# Mutational analysis of a minibinder against NusA

The target is transcription elongation factor NusA from a Nitrososphaeria archaeon.

Target sequence: MRTPVCQFDLKSGVLCPKCEAKLRENIVSELDIKIMAALLDEEKNFIFLQKSEYIKSIELYGVIYIFIKIEEDVSQTQLSLLETRLEAKSKRKVRLFKDSDNFNEFIGSLISPARLVSITKIWLPDGTEELGLLIDSKSKMNITPDVLTEIVRLLKGKTIRTRFVSR

Starting binder: GAEKRIKQFQQQLKEYQKAKIKNDDEILKALKKLKLSAKDAKKLYKSIRNQKSSEETDEQLQELKMIIVAINTAIISLENKLAQ

Predicted structure:
């Protein structure tokens, strides 16, 4: 597993000055360090973590949302098992999502089993740009629109508005 | 001093590695000792880190970090055995 903090620091629980600087500069959070250490503990139980990259964890409304880039095909069953183990360690509800550099794939992962229909650019009167997401809600999203909006803002630096169609 | 305490942690790890732990009661006793040692080793690490940097303190910090990783690895190994 590739991590933005030295694995030796994560395994020991004591950070070197370089990794402590990343924490002070908000490049990583205390939550990130805790989650990365827990993921490293599970690496031998979940082989797909070996080739993964840790991206970020975000806590929203009592739930920890964990984002990793996974190169291998991973079943929903394996992801759910890992979520259960992380919940046991953290005593918090955990949701694990695949991150992607492709924005459409990232959104698709977050809103599954709902489907992304289209993305449009929206220009506000003050000249700022937002993205309008049209989502087919025939299948219900597993996260709320508020959570989706906040995750996209925090991870991708983008402001979105959601609209729903049902057929 | 610090060097004597570091040697004590190393000896404890050596004793753990030689121990033949056979049942859940022995696992729980070893876990209790290892968790206390991890706590104490991290406390010593932070104490030495707050001193003026020197070649000696840098070597002690590196050695302690290796010791803490070994203790945490032993804890994880024993916890996995309890889950079986």
């Amino acid at each position: 597993m590739r991590t933005p903090v030295c694995q030796f620091d994560l395994k020991s629980g004591v950070l070197c000055p370089k990794c402590e600087a990343k924490l002070r500069e908000n490049i990583v959070s205390e939550l990130d360090i805790k989650i990365m250490a827990a993921l490293l503990d599970e690496e031998k139980n979940f082989i797909f973590l070996q080739k993964s990259e840790y991206i970020k964890s975000i806590e929203l409304y009592g739930v920890i949302y964990i984002f990793i880039k996974i190169e291998e095909d991973v079943s929903q069953t394996q992801l759910s098992l890992l979520e259960t183990r992380l919940e046991a360690k953290s005593k918090r509800k955990v949701r694990l999502f695949k991150d992607s550099d492709n924005f459409n794939e990232f959104i698709g992962s977050l809103i599954s089993p709902a489907r992304l229909v289209s993305i449009t650019k929206i220009w506000l009167p003050d000249g700022t740009e937002e993205l309008g997401l049209l989502i087919d809600s025939k299948s219900k999203m597993n996260i709320t629109p508020d959570v989706l909006t906040e995750i996209v803002r925090l991870l991708k630096g983008k402001t979105i508005r959601t609209r729903f169609v049902s057929r | 001093g610090a060097e004597k305490r570091i040697k004590q942690f190393q000896q404890q790890l050596k004793e753990y590695q030689k121990a033949k732990i056979k049942n859940d009661d022995e696992i729980l006793k070893a876990l209790k000792k290892l968790k206390l040692s991890a706590k104490d080793a991290k406390k010593l690490y932070k104490s030495i880190r707050n001193q003026k940097s020197s070649e000696e303190t840098d070597e002690q910090l590196q050695e302690l970090k290796m010791i803490i990783v070994a203790i945490n690895t032993a804890i994880i190994s024993l916890e996995n055995k309890l889950a079986q």

All structures and binding effects described here come from computed models of the complex, not from measurements.

## Helix 3 and the target's Phe8–Val14 patch

Step 1 mutates binder Gln62 to Tyr and Ile68 to Leu, both in helix 3, and the binder ends up with much stronger predicted binding. Gln62 only grazes target Phe8, whereas Tyr62 packs against it. Leu68 keeps the contact with target Ser12 and also reaches Val14, while binder Lys42 gains a contact with target Gly13. Fuller coverage of this largely nonpolar patch probably explains the gain, though the two contributions cannot be separated. This design becomes the running best.

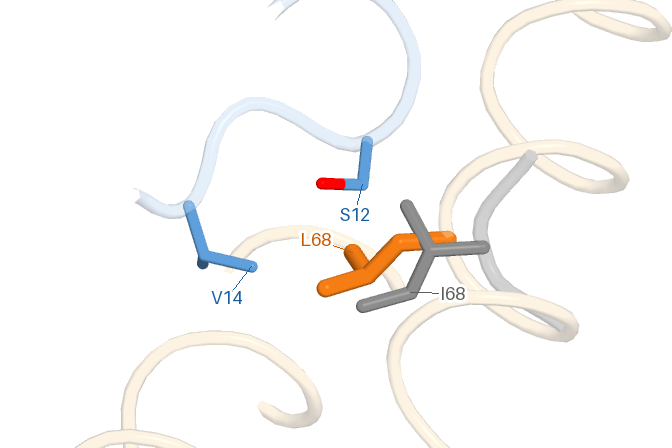
Ile68 to Leu beside target Ser12 and Val14, with the old side chain in gray, the new one in orange and target residues in blue. Here and below, any dashes link polar atoms that lie close in one sampled model; a bond that most other predictions lack is treated as absent in the text.

Step 2 combines Tyr62 to Phe, Val69 to Lys and Ile76 to Tyr, which the model suggests greatly diminishes binding. No reliable pose emerges, so only the old contacts are informative: Tyr62 rests on target Phe8, Ile76 on Asp41, and Val69 on Phe8, Lys11 and Ser12. A long, positive side chain next to target Lys11 is a plausible cause, but not an isolated one. The running best stands.

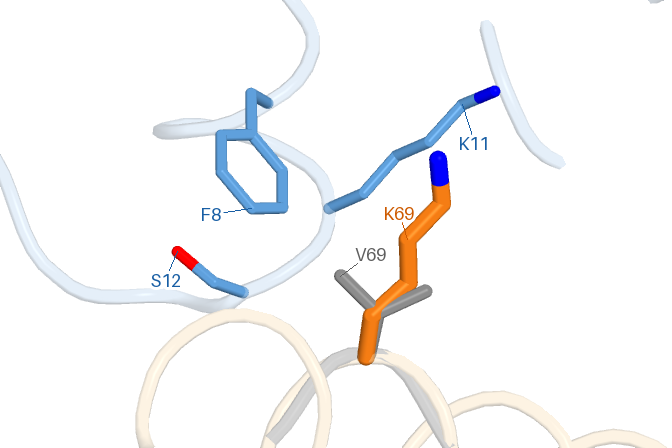
Val69 to Lys, overlaid on the earlier pose, with target Phe8, Lys11 and Ser12.

In step 3, the binder takes on Lys65 to Ser and Val69 to Trp, and its engagement will likely be severely impaired. The model cannot place it with confidence. Lys65 lies across target Phe8, Ser12 and Val14 and forms a salt bridge with Asp9. Serine has neither that reach nor that charge, and tryptophan may overfill the space of Val69. Neither mutation is kept.

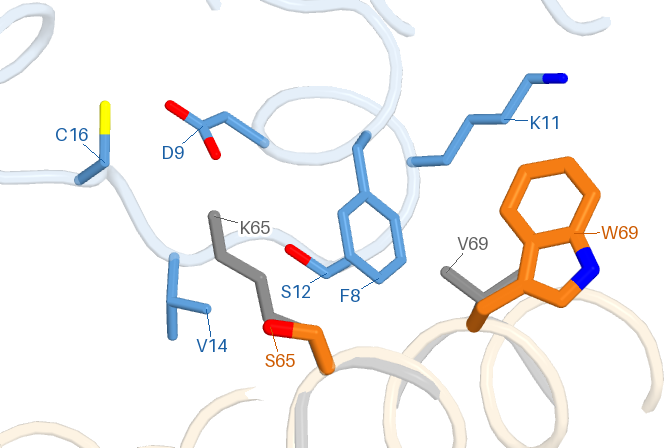
Lys65 to Ser and Val69 to Trp, overlaid on the earlier pose, with target Phe8, Asp9, Lys11, Ser12 and Val14.

## Contacts around the target's Gly13 loop

When step 4 introduces Tyr45 to Phe in helix 2 and Asn80 to Asp in helix 3, the modelled complex is about as tight as before. Phe45 packs against target Val14 as tyrosine does, suggesting that the hydroxyl matters little. Asn80 has no consistent contact, and Asp80 only brushes target Lys44 and Arg85. The running best is unchanged.

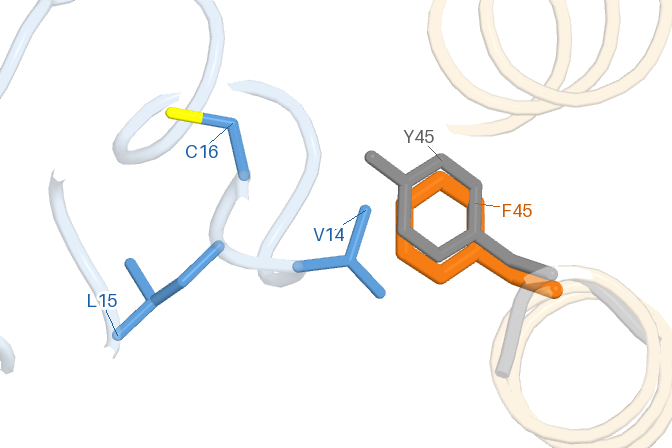
Tyr45 to Phe with target Val14, Leu15 and Cys16.

Swapped into the running best in step 5, Lys42 to Thr, Tyr45 to Leu and Leu68 to Ile sharply impair predicted binding, leaving no dependable pose. All three original residues touch target Val14, with Lys42 also on Gly13 and Leu68 on Ser12. Shortening or reshaping them together may strip this loop of its cover. The mutations are dropped.

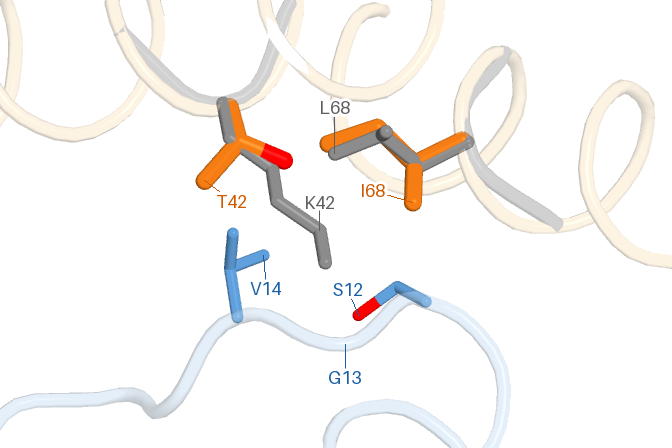
Lys42 to Thr and Leu68 to Ile, overlaid on the earlier pose, with target Ser12, Gly13 and Val14.

Engineered into the running best in step 6, Lys42 to Trp and Asn72 to Ser are predicted to loosen binding greatly. The binder's position becomes uncertain. In the running best, Asn72 of helix 3 hydrogen-bonds to the backbone of target Lys11 and Ser12. Serine may be too short to do so, and tryptophan may crowd the loop at Gly13. Both are discarded.

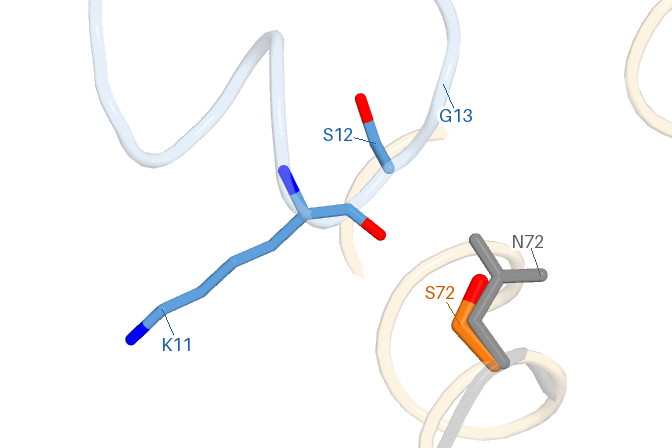
Asn72 to Ser, overlaid on the earlier pose, with target Lys11, Ser12 and Gly13.

Step 7 swaps in Lys42 to Gly and Asn72 to Trp, and the binder ends up far weaker in the model, again without a credible pose. Glycine removes the side chain that covers the target loop and can destabilize a helix, while tryptophan is unlikely to reproduce the backbone bonds of a small amide. The running best stays.

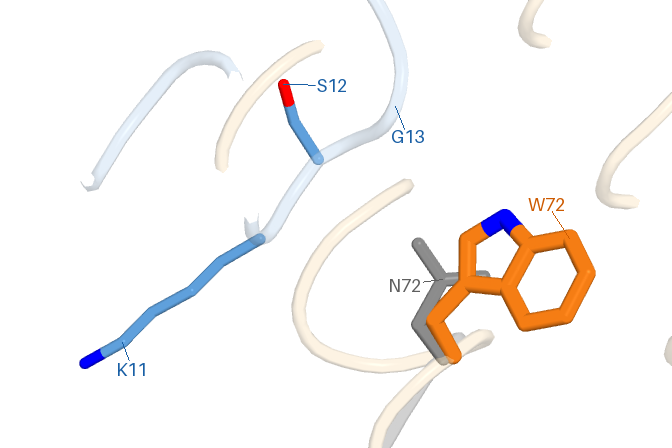
Asn72 to Trp, overlaid on the earlier pose, with target Lys11, Ser12 and Gly13.

## The middle and tip of helix 3

Step 8 pairs Asn80 to Asp with Ala83 to Met, which, according to the model, likely enhances binding. Neither original residue holds a steady contact. Asp80 now forms salt bridges with target Lys44 and Arg85, and Met83 lightly touches Ala88. An acid suits this basic pair, but Asp80 brings no gain alongside Phe45 in step 4, so Met83 may help it settle into place. Both mutations enter the running best.

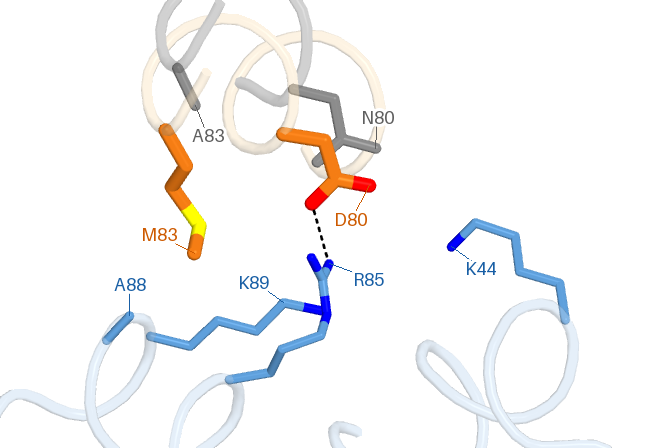
Asn80 to Asp and Ala83 to Met with target Lys44, Arg85, Ala88 and Lys89.

If the binder takes on Lys65 to Leu and Leu68 to Phe, as in step 9, its engagement will likely be much poorer. No trustworthy pose is found. Leucine is nonpolar, like the stem of lysine, but cannot pair with target Asp9, and phenylalanine may be too large for the site over Ser12 and Val14. Neither is carried forward.

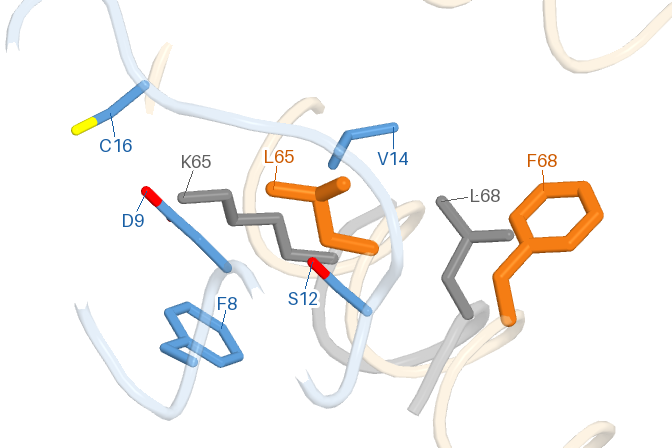
Lys65 to Leu and Leu68 to Phe, overlaid on the earlier pose, with target Phe8, Asp9, Ser12 and Val14.

When step 10 introduces Asn72 to Arg and Ile76 to Leu, the predicted complex is far weaker and its arrangement is unresolved. Arginine can donate hydrogen bonds, but it is much longer than asparagine and brings positive charge near target Lys11. The exchange beside target Asp41 looks milder, although it is not tested alone. The running best holds.

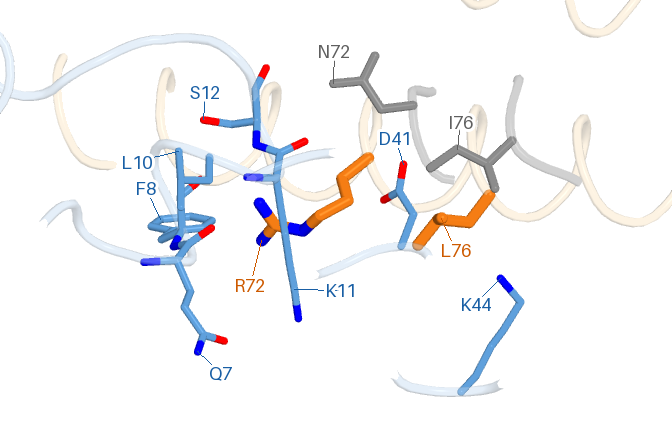
Asn72 to Arg and Ile76 to Leu, overlaid on the earlier pose, with target Lys11, Ser12, Asp41 and Lys44.

Swapped into the running best in step 11, Leu68 to Ile and Asp80 to Leu markedly impair computed binding. Here the model does yield a pose. Ile68 touches target Ser12 but misses Val14, and Leu80 gives up both salt bridges, merely skimming Arg85. Binder Lys42 also loses target Gly13, and binder Lys65 loses Ser12. The mutations appear to undo contacts gained in steps 1 and 8, and are not kept.

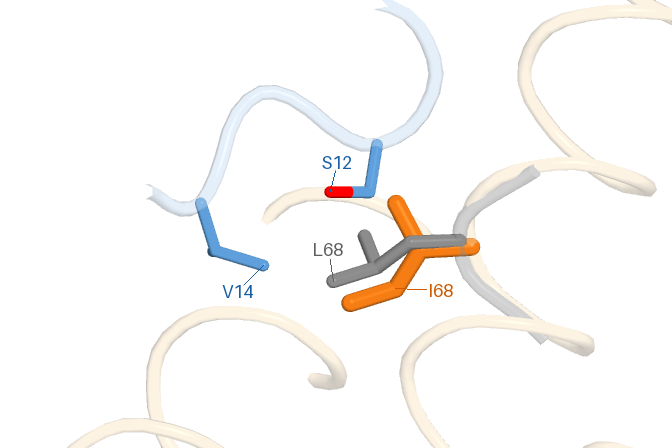
Leu68 to Ile with target Ser12 and Val14.

Engineered in at step 12, Lys65 to Arg, Asn72 to Met and Met83 to Phe greatly loosen predicted binding, and no convincing pose remains. Arginine retains the charge that suits target Asp9, though with a broader tip, and Met83 has little contact to lose. Methionine's inability to replace the hydrogen bonds of Asn72 is a likely factor. All three are set aside.

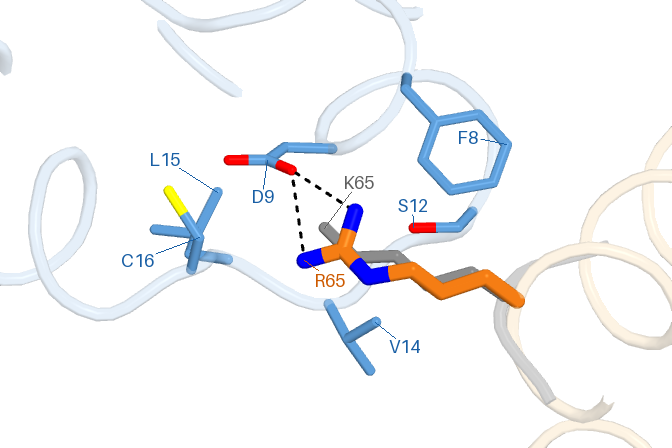
Lys65 to Arg with target Phe8, Asp9, Ser12 and Val14.

## The binding face across helices 2 and 3

Step 13 swaps in Lys42 to Asn, Met66 to Arg and Asn72 to Ser, and the binder ends up with far weaker modelled binding and no settled pose. Arginine puts a charge where Met66 packs against target Phe8, and the other two mutations shorten side chains that meet the target's Lys11–Val14 stretch. Every replacement of Asn72 accompanies a large predicted loss, but always together with other mutations. The running best is retained.

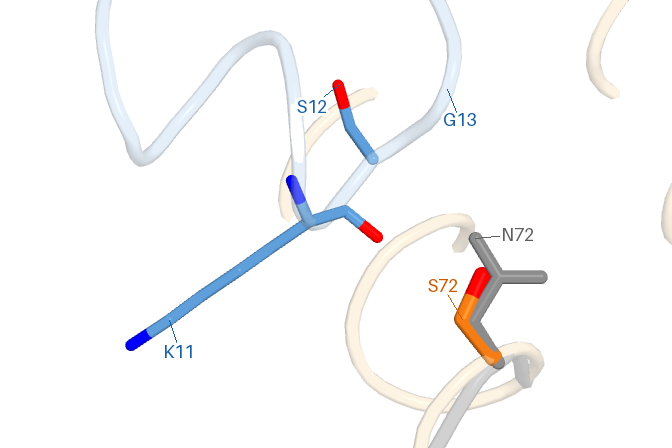
Asn72 to Ser, overlaid on the earlier pose, with target Lys11, Ser12 and Gly13.

Step 14 makes Arg49 to Pro and Lys65 to Tyr, which the model indicates strongly diminishes binding. The pose is again uncertain. Arg49 forms a salt bridge with target Glu20 and a hydrogen bond to the Leu15 backbone. Proline can make neither and may distort helix 2, while tyrosine forfeits the salt bridge with target Asp9. Neither mutation is adopted.

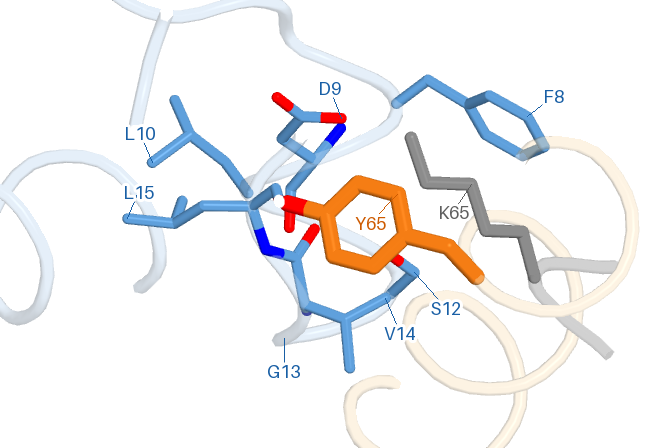
Lys65 to Tyr, overlaid on the earlier pose, with target Phe8, Asp9, Ser12 and Val14.

If the binder takes on Lys29 to Ala, Leu31 to Lys and Ile76 to Ser in step 15, its engagement will likely be enhanced. Positions 29 and 31 in helix 2 make no sustained target contact before or after. Ile76 only packs against target Asp41, whereas Ser76 hydrogen-bonds to both Asp41 and Lys44. A small polar group plausibly suits this charged site, although indirect effects of the other mutations cannot be excluded. Binder Glu79 also comes close to target Asp41, a potentially repulsive pairing. All three mutations are kept.

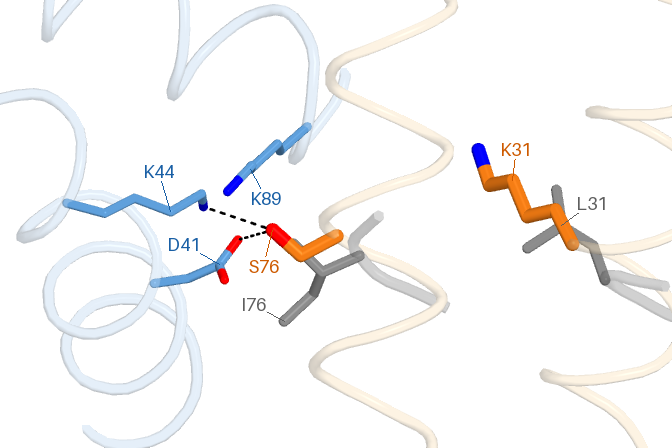
Ile76 to Ser and Leu31 to Lys with target Asp41, Lys44 and Lys89.

## What the predictions favor

The design from step 15 is the best overall, with a confidently modelled interface and much stronger predicted binding than the start. It carries Ala29, Lys31, Tyr62, Leu68, Ser76, Asp80 and Met83.

Final binder: GAEKRIKQFQQQLKEYQKAKIKNDDEILAAKKKLKLSAKDAKKLYKSIRNQKSSEETDEQLYELKMILVAINTAISSLEDKLMQ

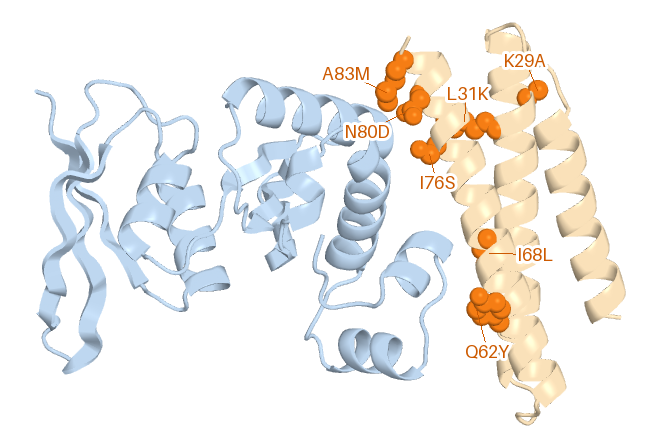
The final complex, with the target in pale blue, the binder in pale orange and side chains that differ from the start as orange spheres.

The predictions favor close packing over the target's Phe8–Val14 patch. Binder Tyr62, Met66 and the compact Val69 cover Phe8, while Leu68, an aromatic ring at position 45 and the stem of Lys42 cover Ser12, Gly13 and Val14 between them. Polar anchors accompany this packing: binder Lys65 pairs with target Asp9, Arg49 with Glu20, and Asn72 with the backbone of Lys11 and Ser12. Toward the tip of helix 3, the predictions favor a small hydroxyl at position 76 for target Asp41 and Lys44, and an acid at position 80, together with Met83, for Lys44 and Arg85.

Because every step combines mutations, single-position preferences remain inferences. The models argue against replacing Lys42, Lys65 or Asn72, placing bulk or charge at position 69, exchanging Leu68 for Ile or Phe, introducing charge at position 66 or proline at position 49, and setting a nonpolar residue at position 80 against the target's basic pair.